Fitting a helical minibinder to the VWFD domain of vitellogenin-3

Burying a greasy patch is awkward when charges surround it, because each charge that loses its water needs a new partner. That was the problem at this site on the VWFD domain of Caenorhabditis elegans vitellogenin-3, where nonpolar strand residues lay among acidic and basic side chains. All structures and binding outcomes here came from computed models of the interface, not from measurements.

The target sequence: ATCKVGQSEVSTFDNVIYRAPLTTCYSLVAKDCSEQPRFAVLAKKINKNSEELLVKVVRREEEIVVKKSDDKFLVKVDEKKVNPTELEQYNIEILGDNLIVIRLPHGEVRFDGYTVKTNMPSVASQNQLCGLCGNNDGERDNEFMTADNYETEDVEEFHRSYLLKNEECE

The starting 87-residue binder: SEQAERLLNILSVGQIRLAEQGLSTPETRAALKELREIVNRMLAAGSGEERRRYLVELRERVAEHAAEFAESEEMQAILDRVVAAAQ

Predicted complex (target, then binder):
């Protein structure tokens, strides 16, 4: 199953499509919400006027931050810039000039500068995912579980519950 | 050992929780990495005495980091869980 998140629209793992405008604050795209989290994916706009995103992928041993700048991917691992020749050691791959792939334990993140796609096997991730991408349970009627673990029919409430507001972003 | 694996899990989960809340810093990552390295030595220990020595070291370093991050509720929570599992 694939979740797609752009600057203003989300297509969940269960193919529910809704409007969720990203801001310059990070939003939680997808996370392993089991008792033993293995990853988290966050995204924000680079700035208020850009369609380009900045993506953070958190694994158990590293934080990976990626953006596309001047038609190249800039990658930082634990806040240190990583040269293209070093990406393989972090299970990161650039395909052609326009797609970066970051491996997860049971899936991957694909990013082209504008849309972050999280690919997860449906069976392996049952009901243990959360975030803007939903829970990947094959059902559409329980997609909007907020970060506070209650269901809502209000897309804005759902979307806002995954927003990480602070003084430096809007 | 089962204790060491539980400790590694607590540290890894803690890193993910800090990052997802926007609270991960070079300082928190360095602290958690140091603790993971001590626990990895516990896993590789050839004797119970050696393992207990690393457990003592772990507790000492946790106490120092608890002081270092006194104003971070999230780090305090992680370190408290480490202390609990290290007993």
């Amino acid at each position: 199953a694939t979740c797609k998140v752009g600057q203003s629209e989300v297509s969940t793992f269960d193919n529910v499509i809704y409007r969720a405008p990203l801001t310059t604050c990070y939003s939680l795209v997808a996370k392993d919400c089991s008792e033993q989290p293995r990853f988290a994916v966050l995204a924000k706009k680079i700035n208020k006027n850009s369609e380009e995103l900045l993506v953070k992928v958190v694994r158990r041993e590293e934080e990976i931050v990626v953006k596309k700048s001047d038609d190249k991917f800039l990658v930082k691992v634990d806040e240190k810039k990583v040269n293209p020749t070093e990406l393989e050691q972090y299970n990161i791959e650039i395909l052609g000039d326009n797609l970066i792939v970051i491996r997860l334990p049971h899936g991957e993140v694909r990013f082209d500068g504008y849309t972050v796609k999280t690919n997860m096997p449906s069976v392996a991730s049952q009901n243990q995912l959360c975030g803007l991408c939903g829970n990947n349970d094959g059902e559409r009627d329980n997609e909007f579980m907020t970060a506070d673990n209650y269901e809502t029919e209000d897309v804005e409430e759902f979307h806002r519950s995954y927003l990480l507001k602070n003084e430096e972003c809007e | 050992s089962e204790q060491a694996e539980r400790l590694l899990n607590i540290l890894s989960v803690g890193q993910i929780r800090l990052a997802e809340q926007g609270l991960s810093t070079p300082e928190t990552r360095a602290a958690l990495k140091e603790l993971r390295e001590i626990v990895n030595r516990m896993l590789a220990a050839g004797s119970g005495e050696e393992r207990r020595r690393y457990l003592v070291e772990l507790r000492e370093r946790v106490a120092e980091h608890a002081a270092e991050f006194a104003e971070s509720e999230e780090m305090q929570a992680i370190l408290d869980r480490v202390v609990a599992a290290a007993q």

Each candidate was made from the baseline, the best design so far. The starting binder had no reliable modelled position on the target, so its residues had no assignable contacts.

The first candidate changed binder Pro26 to His in helix 2. This left predicted binding about as it was, and the baseline stayed. The binder's position remained uncertain.

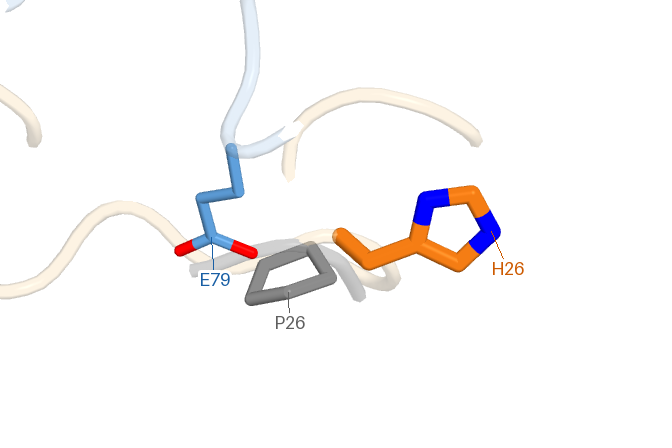
Pro26 to His with target Glu79, showing the old side chain in gray, the new in orange and the target in blue. Dashes in these pictures mark polar contacts in a single prediction; a bond that most other predictions lack is treated as absent in the text.

Next came Glu20 to Leu in helix 1. With this replacement, the binder was predicted to hold the target more loosely. A charge had become a hydrocarbon, but no dependable contacts explained the loss.

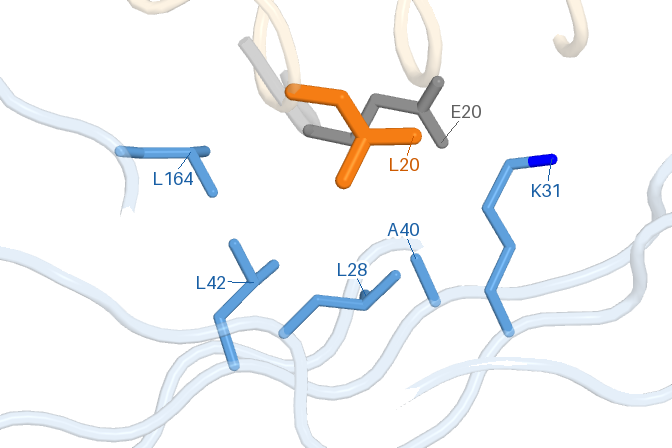
Glu20 to Leu with target Leu28, Lys31, Ala40 and Leu42.

Ser12 to Glu put a longer, acidic side chain on helix 1. It underperformed the baseline in the prediction. With the placement still unresolved, either size or charge could have been responsible.

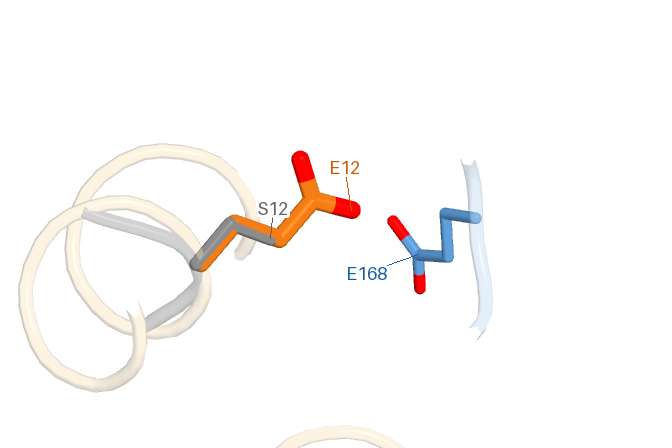
Ser12 to Glu with target Glu168, the old binder overlaid on the new pose.

Gln15 to Glu, also in helix 1, was predicted to destabilize the complex. No clear interface emerged, although the similar shapes of these residues pointed to the added charge.

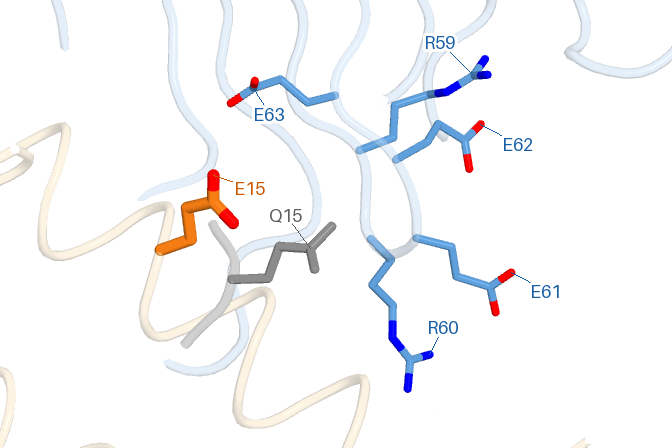
Gln15 to Glu with target Arg59 through Glu63.

One candidate combined Ala19 to Phe and Gln21 to Ile in helix 1 with Pro26 to His and Arg29 to His in helix 2. Their effect was to weaken predicted binding. Extra hydrophobic bulk had not settled the binder anywhere.

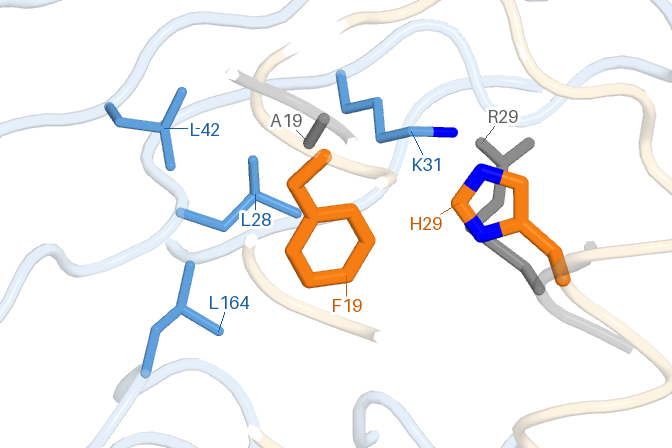
Ala19 to Phe and Arg29 to His with target Leu28, Lys31 and Leu42, the old binder overlaid on the new pose.

Another joined Val13 to Ser, Arg17 to Gln and Ala19 to Leu in helix 1 with Glu71 to Asp in a loop. It was expected to bind much like the baseline and was not kept. Its docking stayed ambiguous.

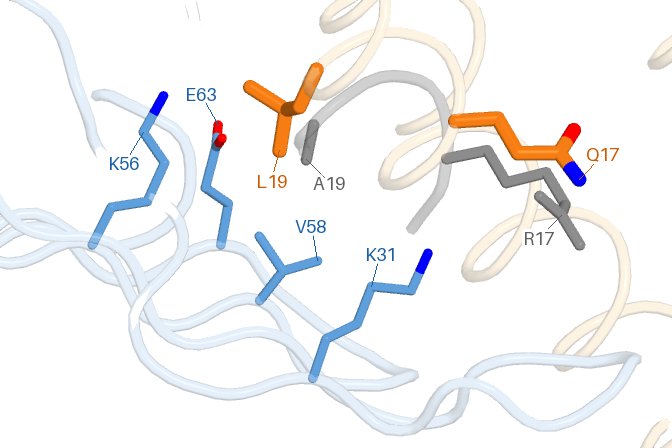
Ala19 to Leu and Arg17 to Gln with target Lys31, Lys56, Val58 and Glu63.

Ser24 to Asn altered the loop after helix 1. It fell short of the baseline in the modelling, with no trustworthy contacts to show why.

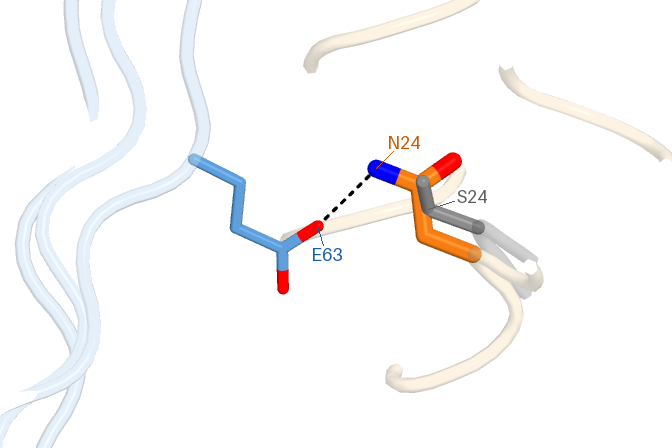
Ser24 to Asn with target Glu63.

Ser12 to Asp in helix 1 came with Leu23 to Ala in the loop, Pro26 to Ala in helix 2 and Glu68 to Arg in helix 3. The computed outcome was a less stable complex. Its geometry was uncertain, and no single replacement could be blamed.

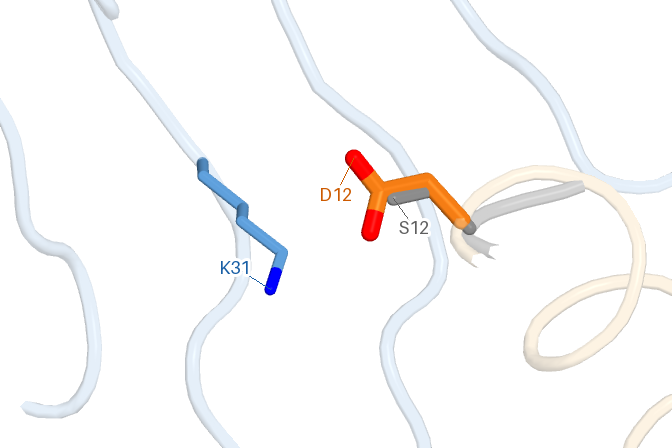
Ser12 to Asp with target Lys31, the old binder overlaid on the new pose.

Ser12 to Asp was then tried alone, and it weakened predicted binding. The binder still lacked a definite placement, but both acids had now fared worse than serine, suggesting that negative charge suited this position poorly.

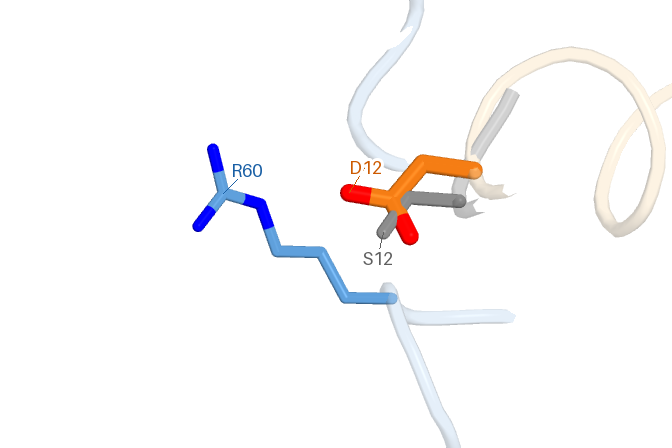
Ser12 to Asp with target Arg60.

The next candidate carried Val13 to Gly, Gln15 to Phe and Ala19 to Val in helix 1, plus Val39 to Ala in helix 2. It was predicted to bind far more tightly and became the baseline.

Now there was an interface to read. Binder Phe15 rested against target Val58, Glu62 and Glu63, while binder Val19 met target Lys56, Val58 and Glu63. Binder Gly13 only grazed target Pro37, and the binder's Ala39 made no lasting contact. Plausibly, the phenyl ring and valine covered target Val58 and the carbon stems of its charged neighbours, while glycine let the helix approach. The replacements came together, however, so none could claim the gain alone.

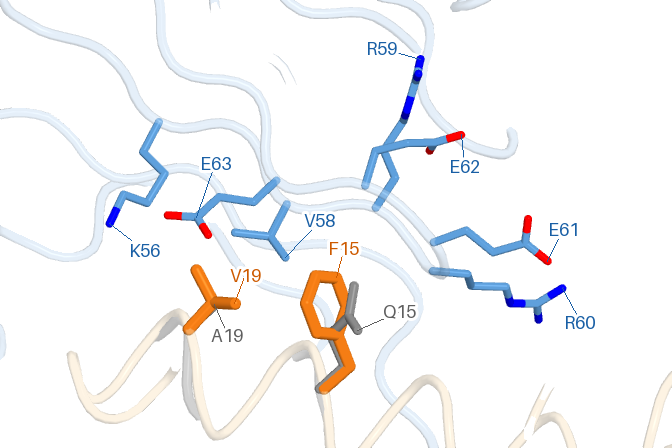
Gln15 to Phe and Ala19 to Val with target Lys56, Val58, Glu62 and Glu63.

Ile16 to Val trimmed a helix 1 residue that touched target Pro37, Arg38, Phe39, Val58 and Arg59. It outperformed the baseline in the prediction and was carried forward. Valine kept Pro37, Phe39 and Val58 but no longer reached the arginines. Being one carbon smaller, it probably fitted the nonpolar patch without crowding the edges.

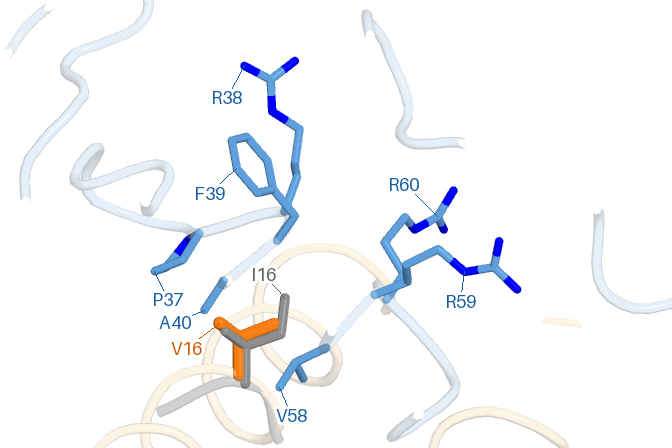
Ile16 to Val with target Pro37, Arg38, Phe39, Val58 and Arg59.

Phe15 to His, Val16 to Gln, Arg29 to His and Arg36 to Lys came as a set. The phenylalanine and valine both lay against target Val58. From helix 2, binder Arg29 formed salt bridges with target Glu63 and Glu79, and binder Arg36 touched target Glu61. The set was predicted to destabilize the complex greatly, and the defined binding mode disappeared. Likely causes included polar groups facing a nonpolar patch and a short, mostly neutral histidine unable to maintain the salt bridges.

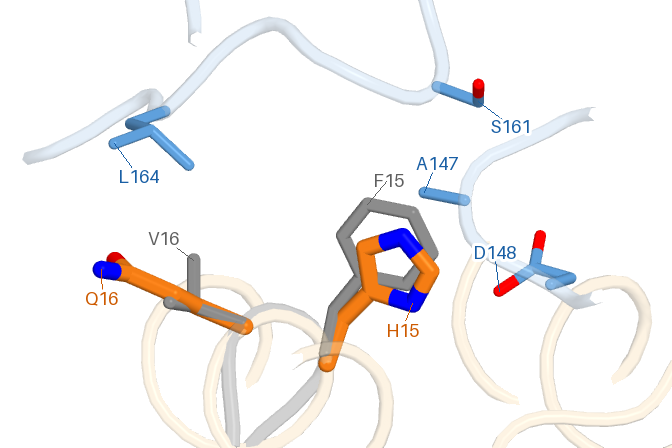
Phe15 to His and Val16 to Gln with target Ala147, Asp148, Ser161 and Leu164, the old binder overlaid on the new pose.

Another set comprised Ser12 to Asp, Gly13 to Tyr, Val16 to Gln and Arg36 to Ile. On the target, the serine met Arg60, the glycine brushed Gln36 and Pro37, the valine covered its nonpolar patch and the arginine reached Glu61. Together the replacements sharply weakened predicted binding, leaving no reliable placement. Tyrosine may have crowded the target loop, and glutamine may have been costly to bury.

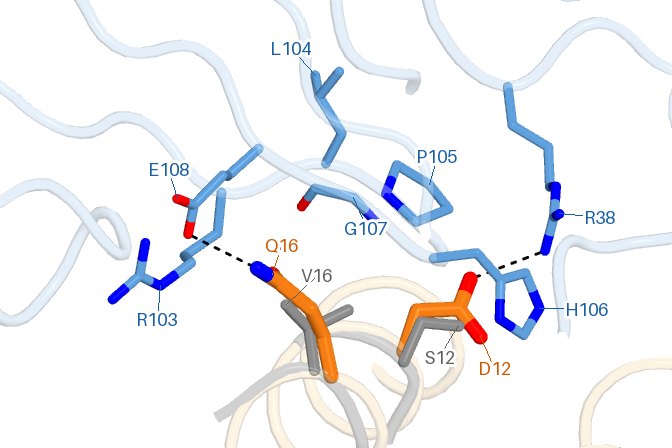
Val16 to Gln and Ser12 to Asp with target Arg38 and Arg103 through Glu108, the old binder overlaid on the new pose.

Ala44 to Asp changed a helix 2 residue with no persistent target contact. This binder was predicted to bind more tightly and became the baseline. The aspartate found no regular partner either, while binder Phe15 left target Val58 and now lay along target Arg60, Glu61 and Glu62. The contacts did not explain the gain, though an indirect effect of charge was possible.

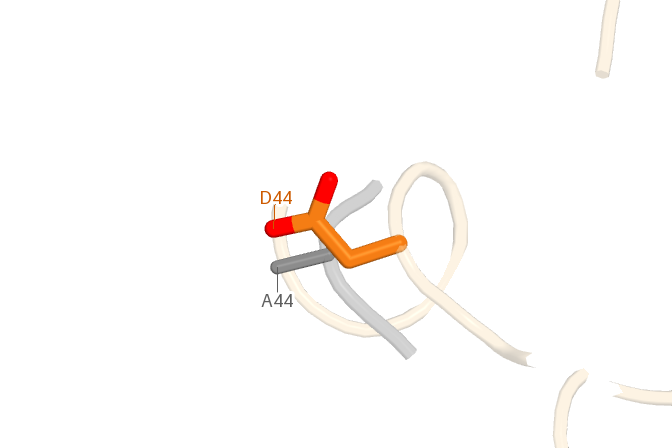
Ala44 to Asp, with no target residue near enough to draw.

Ser12 to Asp, Phe15 to Asn, Val16 to Ile and Val19 to Ala reworked the face of helix 1 that covered target Pro37, Phe39, Val58 and Arg60 through Glu63. The candidate fell far below the baseline in the modelling and had no clear docking position. Shrinking positions 15 and 19 probably removed useful packing, and Asp12 and Ile16 had each been disfavored in isolation.

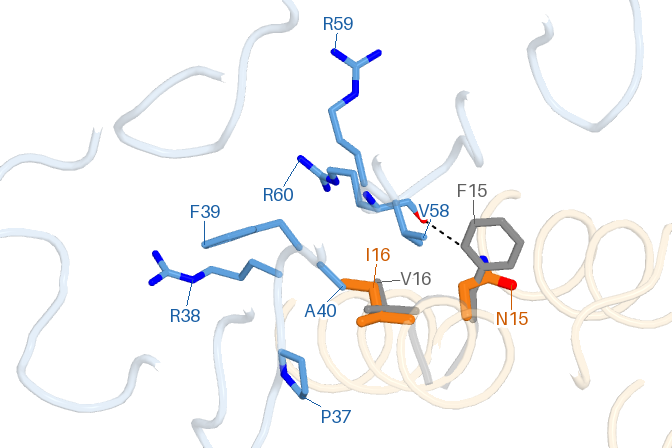
Val16 to Ile and Phe15 to Asn with target Pro37, Phe39, Val58 and Arg60.

Glu20 to Leu returned, now on a baseline where the glutamate touched target Leu28 and formed a salt bridge with target Lys31. It left the predicted stability of the complex about unchanged, so glutamate stayed. Leucine lay against target Lys31, Ala40 and Leu42. Elsewhere, binder Arg17 gained a hydrogen bond to target Gln36, and binder Arg36 a salt bridge to target Glu61, while binder Val16 lost target Phe39 and binder Arg29 lost its bridge to target Glu79. Gains and losses seemed to cancel. The same replacement had hurt the starting design, a reminder that context matters.

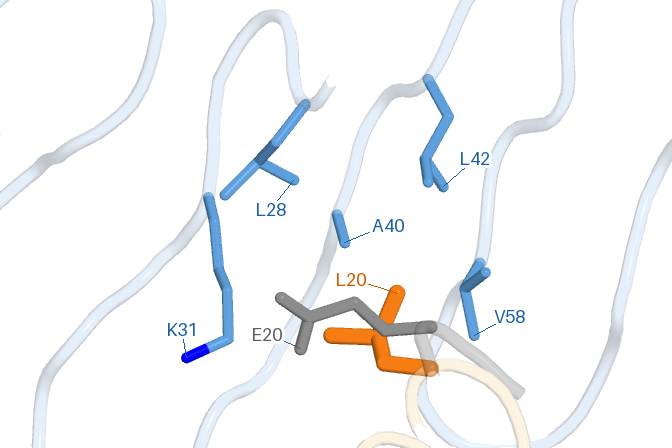
Glu20 to Leu with target Leu28, Lys31, Ala40 and Leu42.

Asn9 to Asp, Phe15 to Glu, Arg29 to Glu and Ala66 to Lys were tried together. The asparagine touched target Gln36, the phenylalanine lay along target Arg60 through Glu62, and the arginine paired with target Glu63, Asp78 and Glu79. The alanine, in helix 3, had no steady partner. The effect was to weaken predicted binding severely, and the interface became indeterminate. New acids facing the target's acids probably brought repulsion.

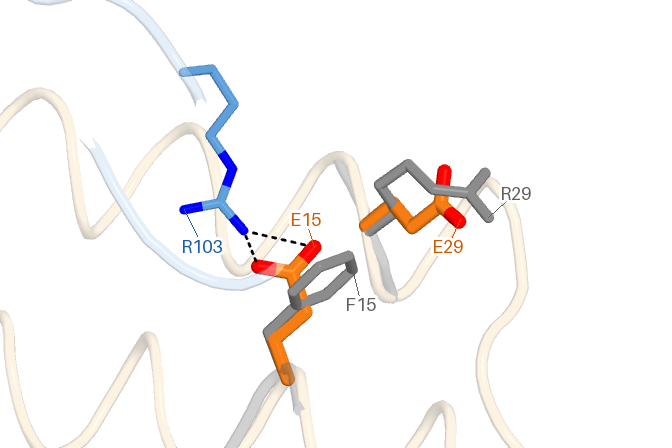
Phe15 to Glu and Arg29 to Glu with target Arg103, the old binder overlaid on the new pose.

Ser12 to Asp was also combined with Arg17 to Phe, Glu20 to Leu and His65 to Lys. The serine met target Arg60, and the glutamate paired with target Lys31. The arginine hydrogen-bonded to the backbone of target Glu35 and leaned on target Pro37, while the helix 3 histidine made no consistent contact. This binder was predicted to bind far more loosely, with no dependable orientation. Losing polar anchors while adding the disfavored aspartate was a plausible cause.

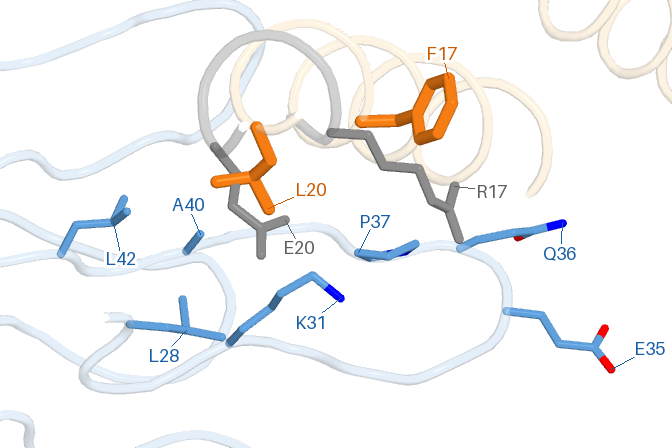
Glu20 to Leu and Arg17 to Phe with target Leu28, Lys31, Glu35 and Pro37.

The best design overall carried Val13 to Gly, Gln15 to Phe, Ile16 to Val, Ala19 to Val, Val39 to Ala and Ala44 to Asp. Its predicted binding was far better than the start's, although its modelled interface was only moderately certain.

Its sequence: SEQAERLLNILSGGFVRLVEQGLSTPETRAALKELREIANRMLDAGSGEERRRYLVELRERVAEHAAEFAESEEMQAILDRVVAAAQ

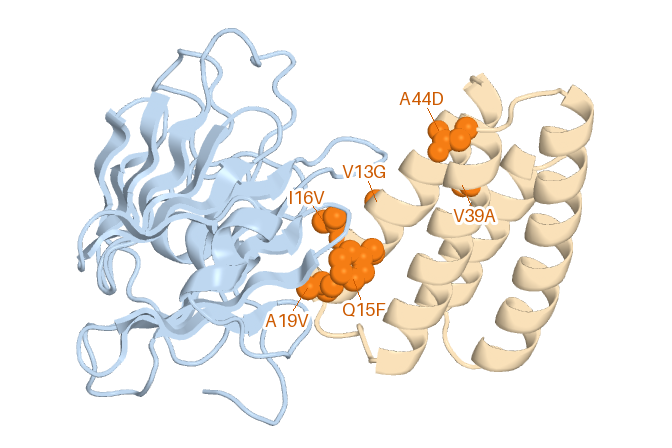
The final complex, with the target in pale blue, the binder in pale orange and side chains that differ from the start as orange spheres.

The predictions favored a nonpolar centre on binder helix 1: Phe15 along target Arg60 through Glu62, Val16 on target Pro37, Phe39 and Val58, and Val19 against target Val58 and Glu63. Size mattered at position 16, where valine beat isoleucine directly. Phe15 and Val19 arrived as a group with the small Gly13 and Ala39, while Asp44 helped from outside the interface.

Around that centre, the models favored polar partners: binder Asn9 at target Gln36, Ser12 at target Arg60, Arg17 at the target's Glu35 backbone, Arg36 at target Glu61, and Arg29 among target Glu63, Asp78 and Glu79. Most of these roles were inferred from contacts and grouped replacements. Once the interface had formed, position 20 accepted either glutamate or leucine. The predictions argued against acids at binder positions 12 and 15, even with target Arg60 nearby, and more tentatively against polar residues in the centre, bulk at position 13 and loss of the positive charge at position 29.